Client: The target is excisionase: MYLTLQEWNARQRRPRSLETVRRWVRECRIFPPPVKDGREYLFHESAVKVDLNRPVTGSLLKRIRNGKKAKS
The starting minibinder is: SPELERERVYRQAASGLAELILQIADSSEEETYRRLSSFFAAAARQSPLHKEMLAEAGRDIANALLRSGDLAEKYHRIARIILKIIAQQ

Predicted starting complex, target first:
Amino acid sequence: MYLTLQEWNARQRRPRSLETVRRWVRECRIFPPPVKDGREYLFHESAVKVDLNRPVTGSLLKRIRNGKKAKS
Amino acid sequence: SPELERERVYRQAASGLAELILQIADSSEEETYRRLSSFFAAAARQSPLHKEMLAEAGRDIANALLRSGDLAEKYHRIARIILKIIAQQ
């Protein structure tokens, strides 16, 4: 199931401006990458914003063990 | 460079999967399987590269979860589901 950029943003814990989300698409910060259908992007319903600057496995384990939520 | 592109996609896939795991940590086993299966299918639909890199990232993350005996059992269950989905590809 696919969502518009607006629908996807509205479902996020911290919705951002649409320009911010468009910037994330341009910067390849959404996985799976949105598919362009004509003039709009279509997001997979489980697409997430990714942080490409941090170690993934270690960060995941730390977040699980501490139980602390990122400020979102 | 093809090698740099593979590394970029691996990091995107690993990060995306890690975020999804945290989002579904309290979900039922059925919902967990549905969400993970759909995520892997979407990556496979994007390209063979995305499929391969998510499978590699999934194995790495699942193994790390399973090796960590101090984690709540729900994370070991999630890891086993990930490996099952990868094996079914």
Where do they meet?

Consultant: Binder helices 1 and 2, with help from 3 and 4, cover the target's loop residues F31 to P33 and H44 to L52, and its helix from V56 to R65. All structures and binding effects here come from computation, not measurement.

Client: The first trial is R34K/L54A. Binder R34 forms a salt bridge with target E45, and L54 rests on target F31.

Consultant: It underperforms in silico, so the starting design remains the parent. No reliable pose emerges. Alanine may leave F31 less covered, though either mutation could be responsible.

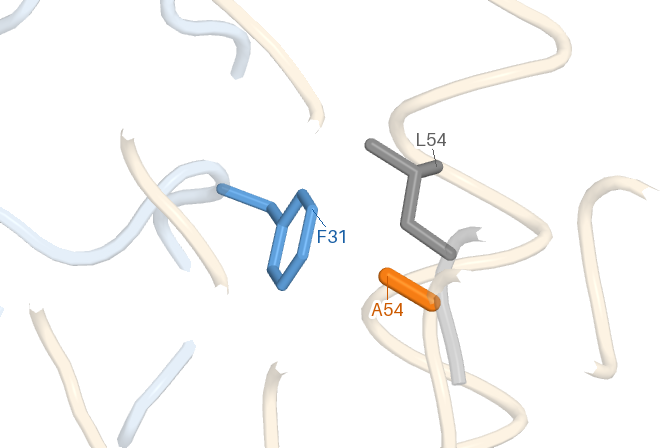
L54A near target F31, with the old side chain gray, the new one orange and target residues blue. Throughout, dashed lines are the polar contacts of just the one model drawn; the text counts only contacts that most of the models share.

Client: What about Q46H, in helix 2, where glutamine touches target P33?

Consultant: Predicted affinity increases, making this the parent. Histidine keeps that contact, and its flat ring probably fits better against proline.

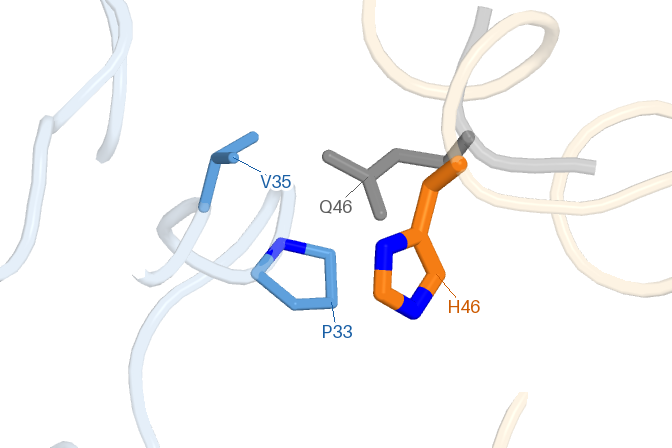
Q46H beside target P33 and V35.

Client: A14I/S15N, in helix 1? A14 touches target V56, while S15 meets target V50 and hydrogen-bonds to the D51 backbone.

Consultant: The pair is expected to hurt and is dropped. Both packing contacts survive and binder I61 reaches target L60, but the hydrogen bond goes. The larger side chains may fit poorly here.

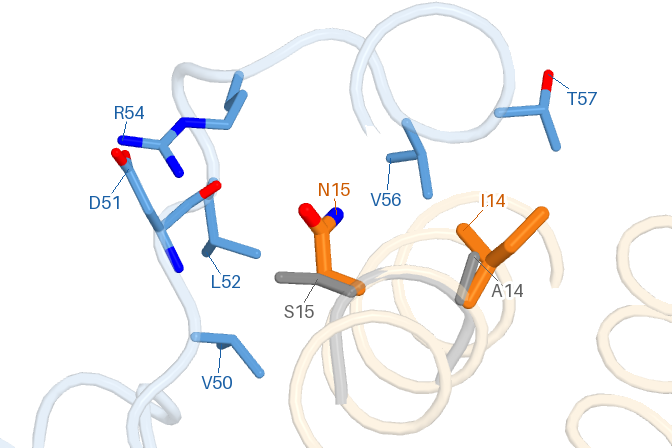
A14I/S15N near target V50, D51 and V56.

Client: And P2R? That proline has no steady target contact.

Consultant: The score is essentially unchanged, and the parent stays. Arginine finds no lasting partner either.

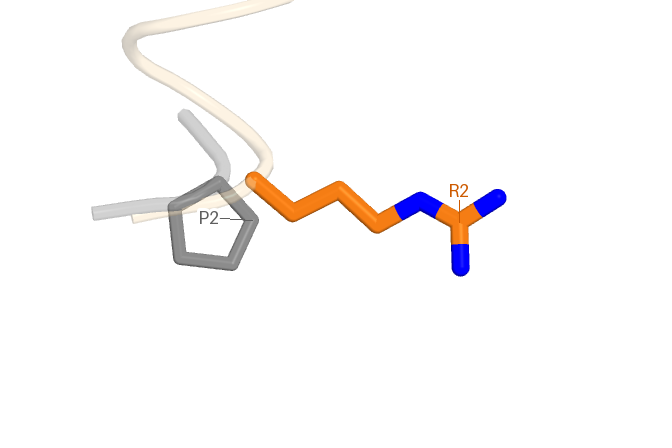
P2R, with no target residue close enough to draw.

Client: A13R/A42L? A13 lies against target F31, and A42 against target P32 and H44.

Consultant: It is predicted to bind far more weakly and is discarded. There is no dependable pose. One or both alanines probably occupy spaces too tight for long side chains.

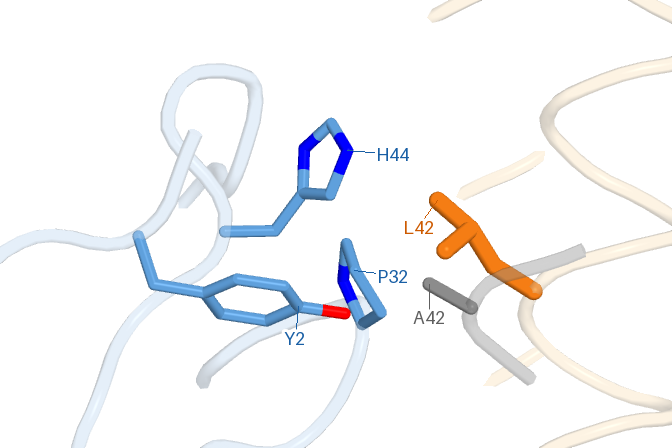
A42L near target Y2, P32 and H44.

Client: G16A/D70E? G16 grazes target V48 and V50, and D70 pairs with target R65.

Consultant: Predicted affinity holds about level, so the parent stands. A16 touches target F31, binder Q12 reaches target V50, and E70 preserves the salt bridge, with no evident net benefit.

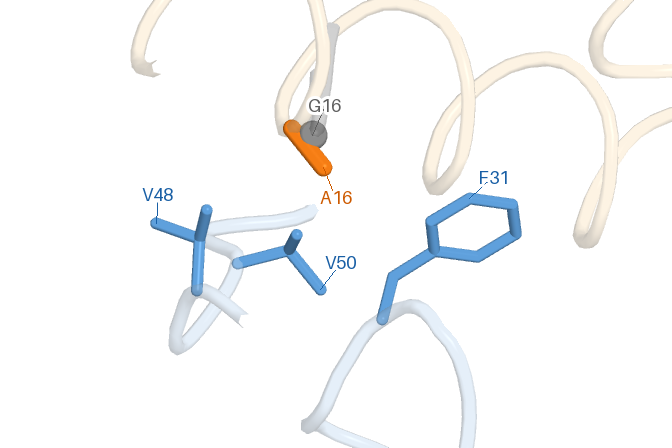
G16A among target F31, V48 and V50.

Client: S15A alone, at the serine contacting target V50 and D51?

Consultant: It is expected to make little difference and isn't adopted. Alanine keeps V50 but loses the hydrogen bond to D51. That bond thus looks dispensable, which points toward bulk as the trouble with A14I/S15N.

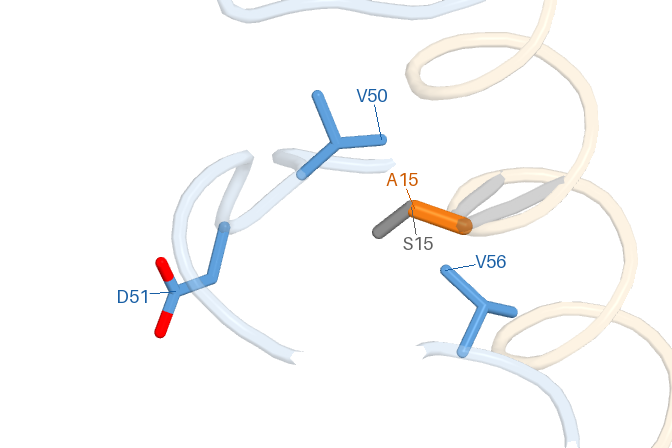
S15A near target V50, D51 and V56.

Client: H46K, replacing the histidine on target P33?

Consultant: This is inferior by the score, so histidine stays. Lysine still touches P33, but a flexible, charged chain probably suits it less than a ring.

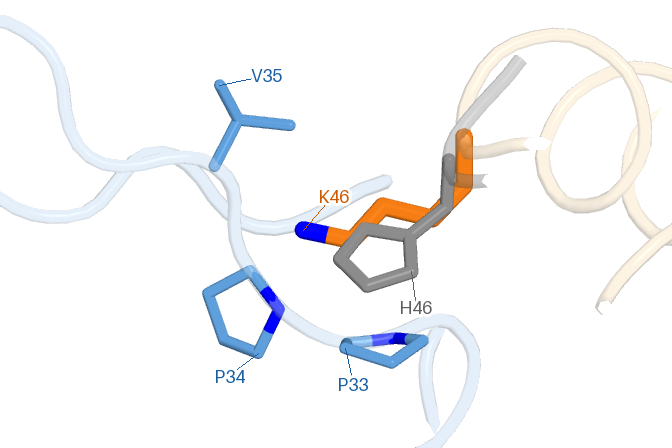
H46K beside target P33, P34 and V35.

Client: E5R/D26G? E5 has no steady contact, and D26, in a loop, forms a salt bridge with target K71.

Consultant: It outperforms the parent in silico and replaces it. Neither new residue holds a target contact, and the salt bridge is gone, so the contacts don't explain the gain.

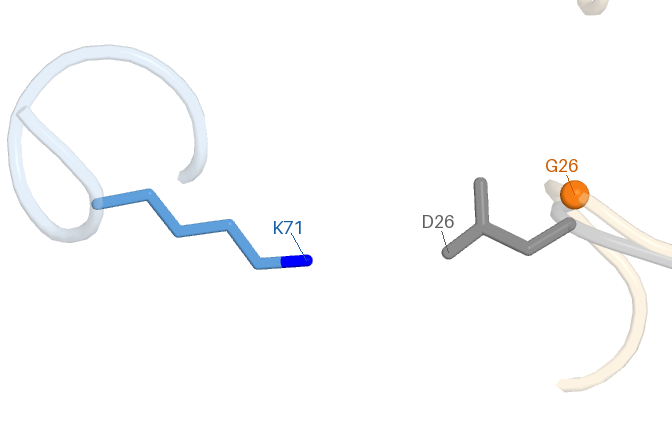
D26G near target K71.

Client: A13L/I61V? A13 sits on target F31, while I61, in helix 3, brushes target V56, T57 and L60.

Consultant: Predicted affinity decreases sharply, and the parent is retained. No trustworthy pose is found. Both larger replacements for A13 fare this way, suggesting crowding against F31, although neither comes alone.

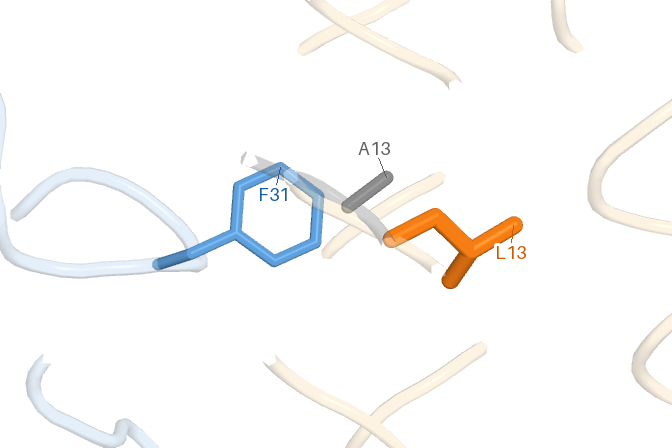
A13L beside target F31.

Client: E19Q/A43L? E19 touches target V48 and forms a salt bridge with target R63. A43 meets target F31.

Consultant: This is far inferior by the score and is set aside. Q19 keeps V48 but trades the salt bridge for a hydrogen bond to the target's K49 backbone. L43 touches target F31 and P32. Binder Q12 gains F31, L54 loses it, and S15 loses its hydrogen bond. Lost charge pairing, crowding around F31, or both could be responsible.

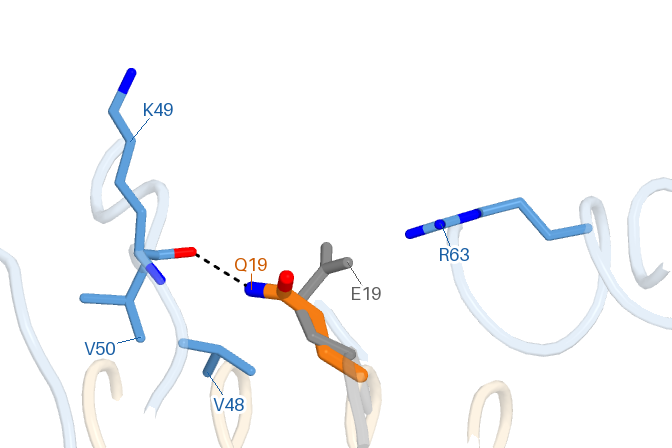
E19Q near target V48, K49 and R63.

Client: S27L/H46Y? S27 is a loop residue without a steady contact, and H46 rests on target P33.

Consultant: The pair is expected to help and becomes the parent. Y46 spans target P33 and V35, while L27 has no lasting partner. The larger ring is the likelier cause, though it isn't isolated.

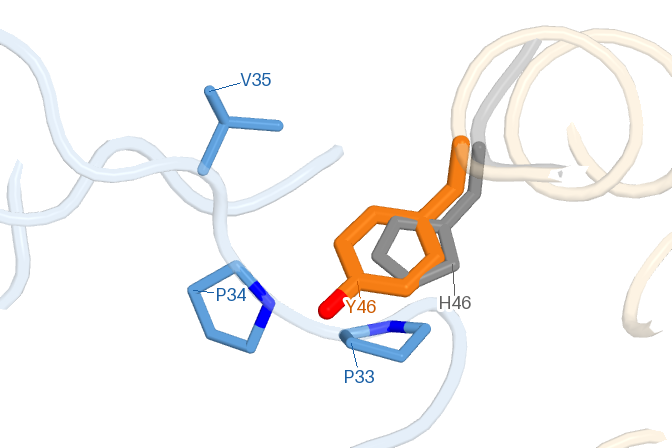
H46Y beside target P33, P34 and V35.

Client: L20K/L22V, in helix 1? L20 only skims target S46 and V48, and L22 lies against target L60 and R63.

Consultant: This design is predicted to bind more tightly and takes over as parent. K20 packs against target S46 and hydrogen-bonds to its backbone, while binder R35 loses its bond to S46. V22 keeps R63, and binder I21 picks up L60. The new hydrogen bond and the repacking may both contribute.

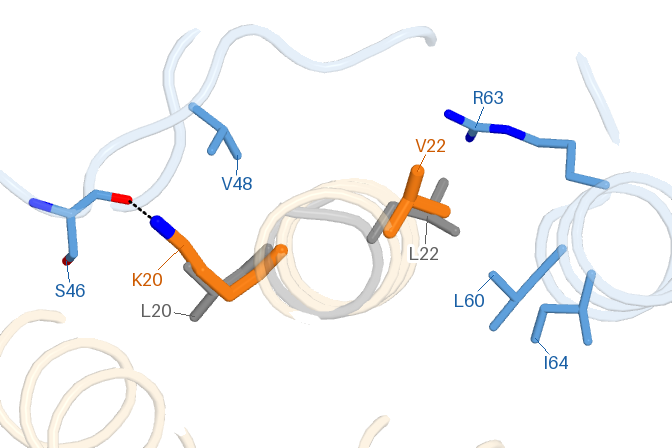
L20K/L22V near target S46, V48, L60 and R63.

Client: R45Y/S68E? In this parent, R45 lightly touches target Y2, and S68 brushes target L61 and R65.

Consultant: It underperforms badly in silico and isn't kept. Y45 packs against target Y2, and E68 meets L61 and forms a salt bridge with R65. However, binder K20 loses its hydrogen bond and Y46 leaves target P33, so the new contacts may come at the expense of more useful ones.

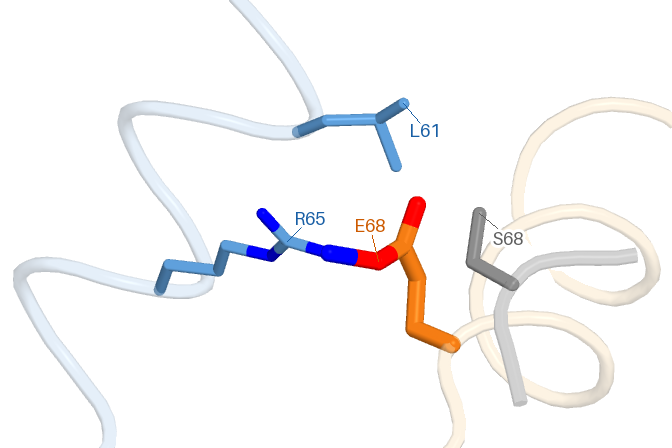
S68E near target L61 and R65.

Client: Y46F/L65F? Y46 covers target P33 and V35, and L65, in helix 3, grazes target L60, L61 and I64.

Consultant: A large decrease in affinity is predicted, leaving the parent in place. F46 keeps both contacts, but F65 has no steady partner and the pose shifts. Binder K20, I21 and V22 lose their packing on target S46, L60 and R63. Bulk at 65 seems the likelier cause, though tyrosine's missing hydroxyl may matter.

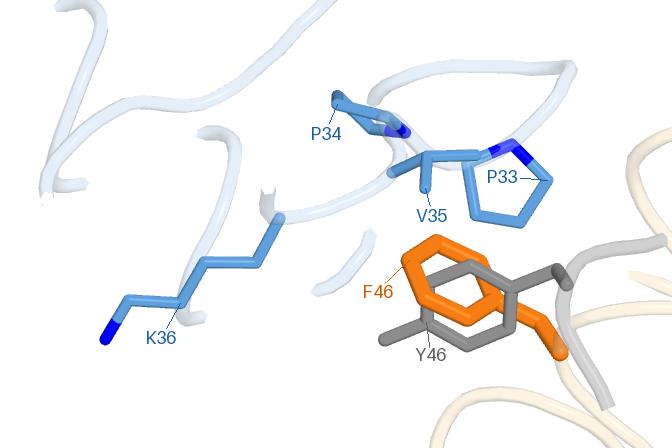
Y46F beside target P33, V35 and K36.

Client: E19R/L54M? E19 contacts target V48 and R63, and L54 touches target F31.

Consultant: It is expected to hurt greatly and is dropped. The pose moves, neither new residue keeps a steady contact, and binder I21 loses target L60. Arginine may be repelled by R63, and methionine may fit F31 less well.

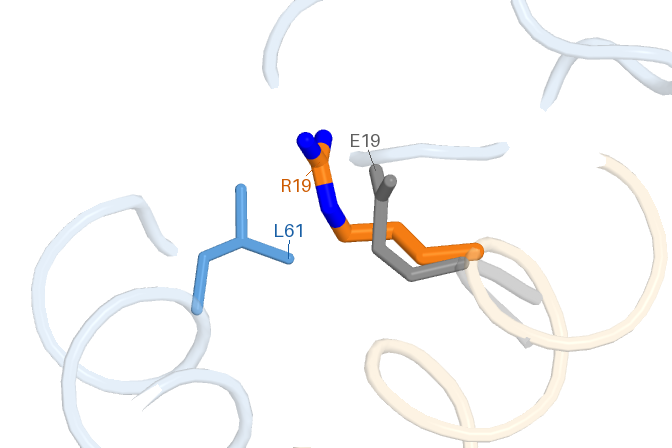
E19R near target L61, with the old binder laid onto the new pose.

Client: Which design is best overall?

Consultant: The one carrying E5R/L20K/L22V/D26G/S27L/Q46Y: SPELRRERVYRQAASGLAEKIVQIAGLSEEETYRRLSSFFAAAARYSPLHKEMLAEAGRDIANALLRSGDLAEKYHRIARIILKIIAQQ
It far outperforms the start in silico, with a confidently modelled interface.

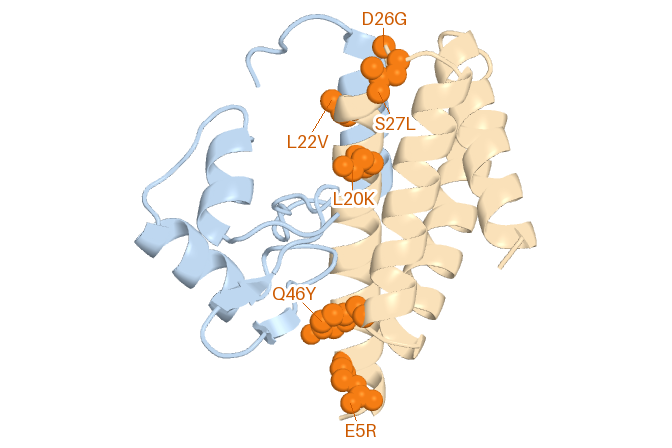
The final complex, target pale blue and binder pale orange, with side chains that differ from the start as orange spheres.

Client: What does this target want from a binder?

Consultant: The predictions favor enclosing target F31 with binder F39, H50, L54 and small residues at 13 and 43, and keeping 42 small against target H44. They favor a ring at binder 46, with tyrosine reaching target P33 and V35.

Along helix 1, they favor small residues at 14 and 15, glutamate at 19 for target R63, lysine at 20 for target S46, and aliphatic side chains at 18, 21 and 22 against target L60 and R63. Binder L71 and Y75 cover more of that target helix, and either acid at 70 pairs with target R65.

They argue against enlarging the close-packed alanines, removing the charge at 19, replacing L54, adding bulk at 65, putting lysine at 46, or gaining edge contacts that disturb existing ones. Most of these preferences rest on paired mutations, so individual contributions remain uncertain.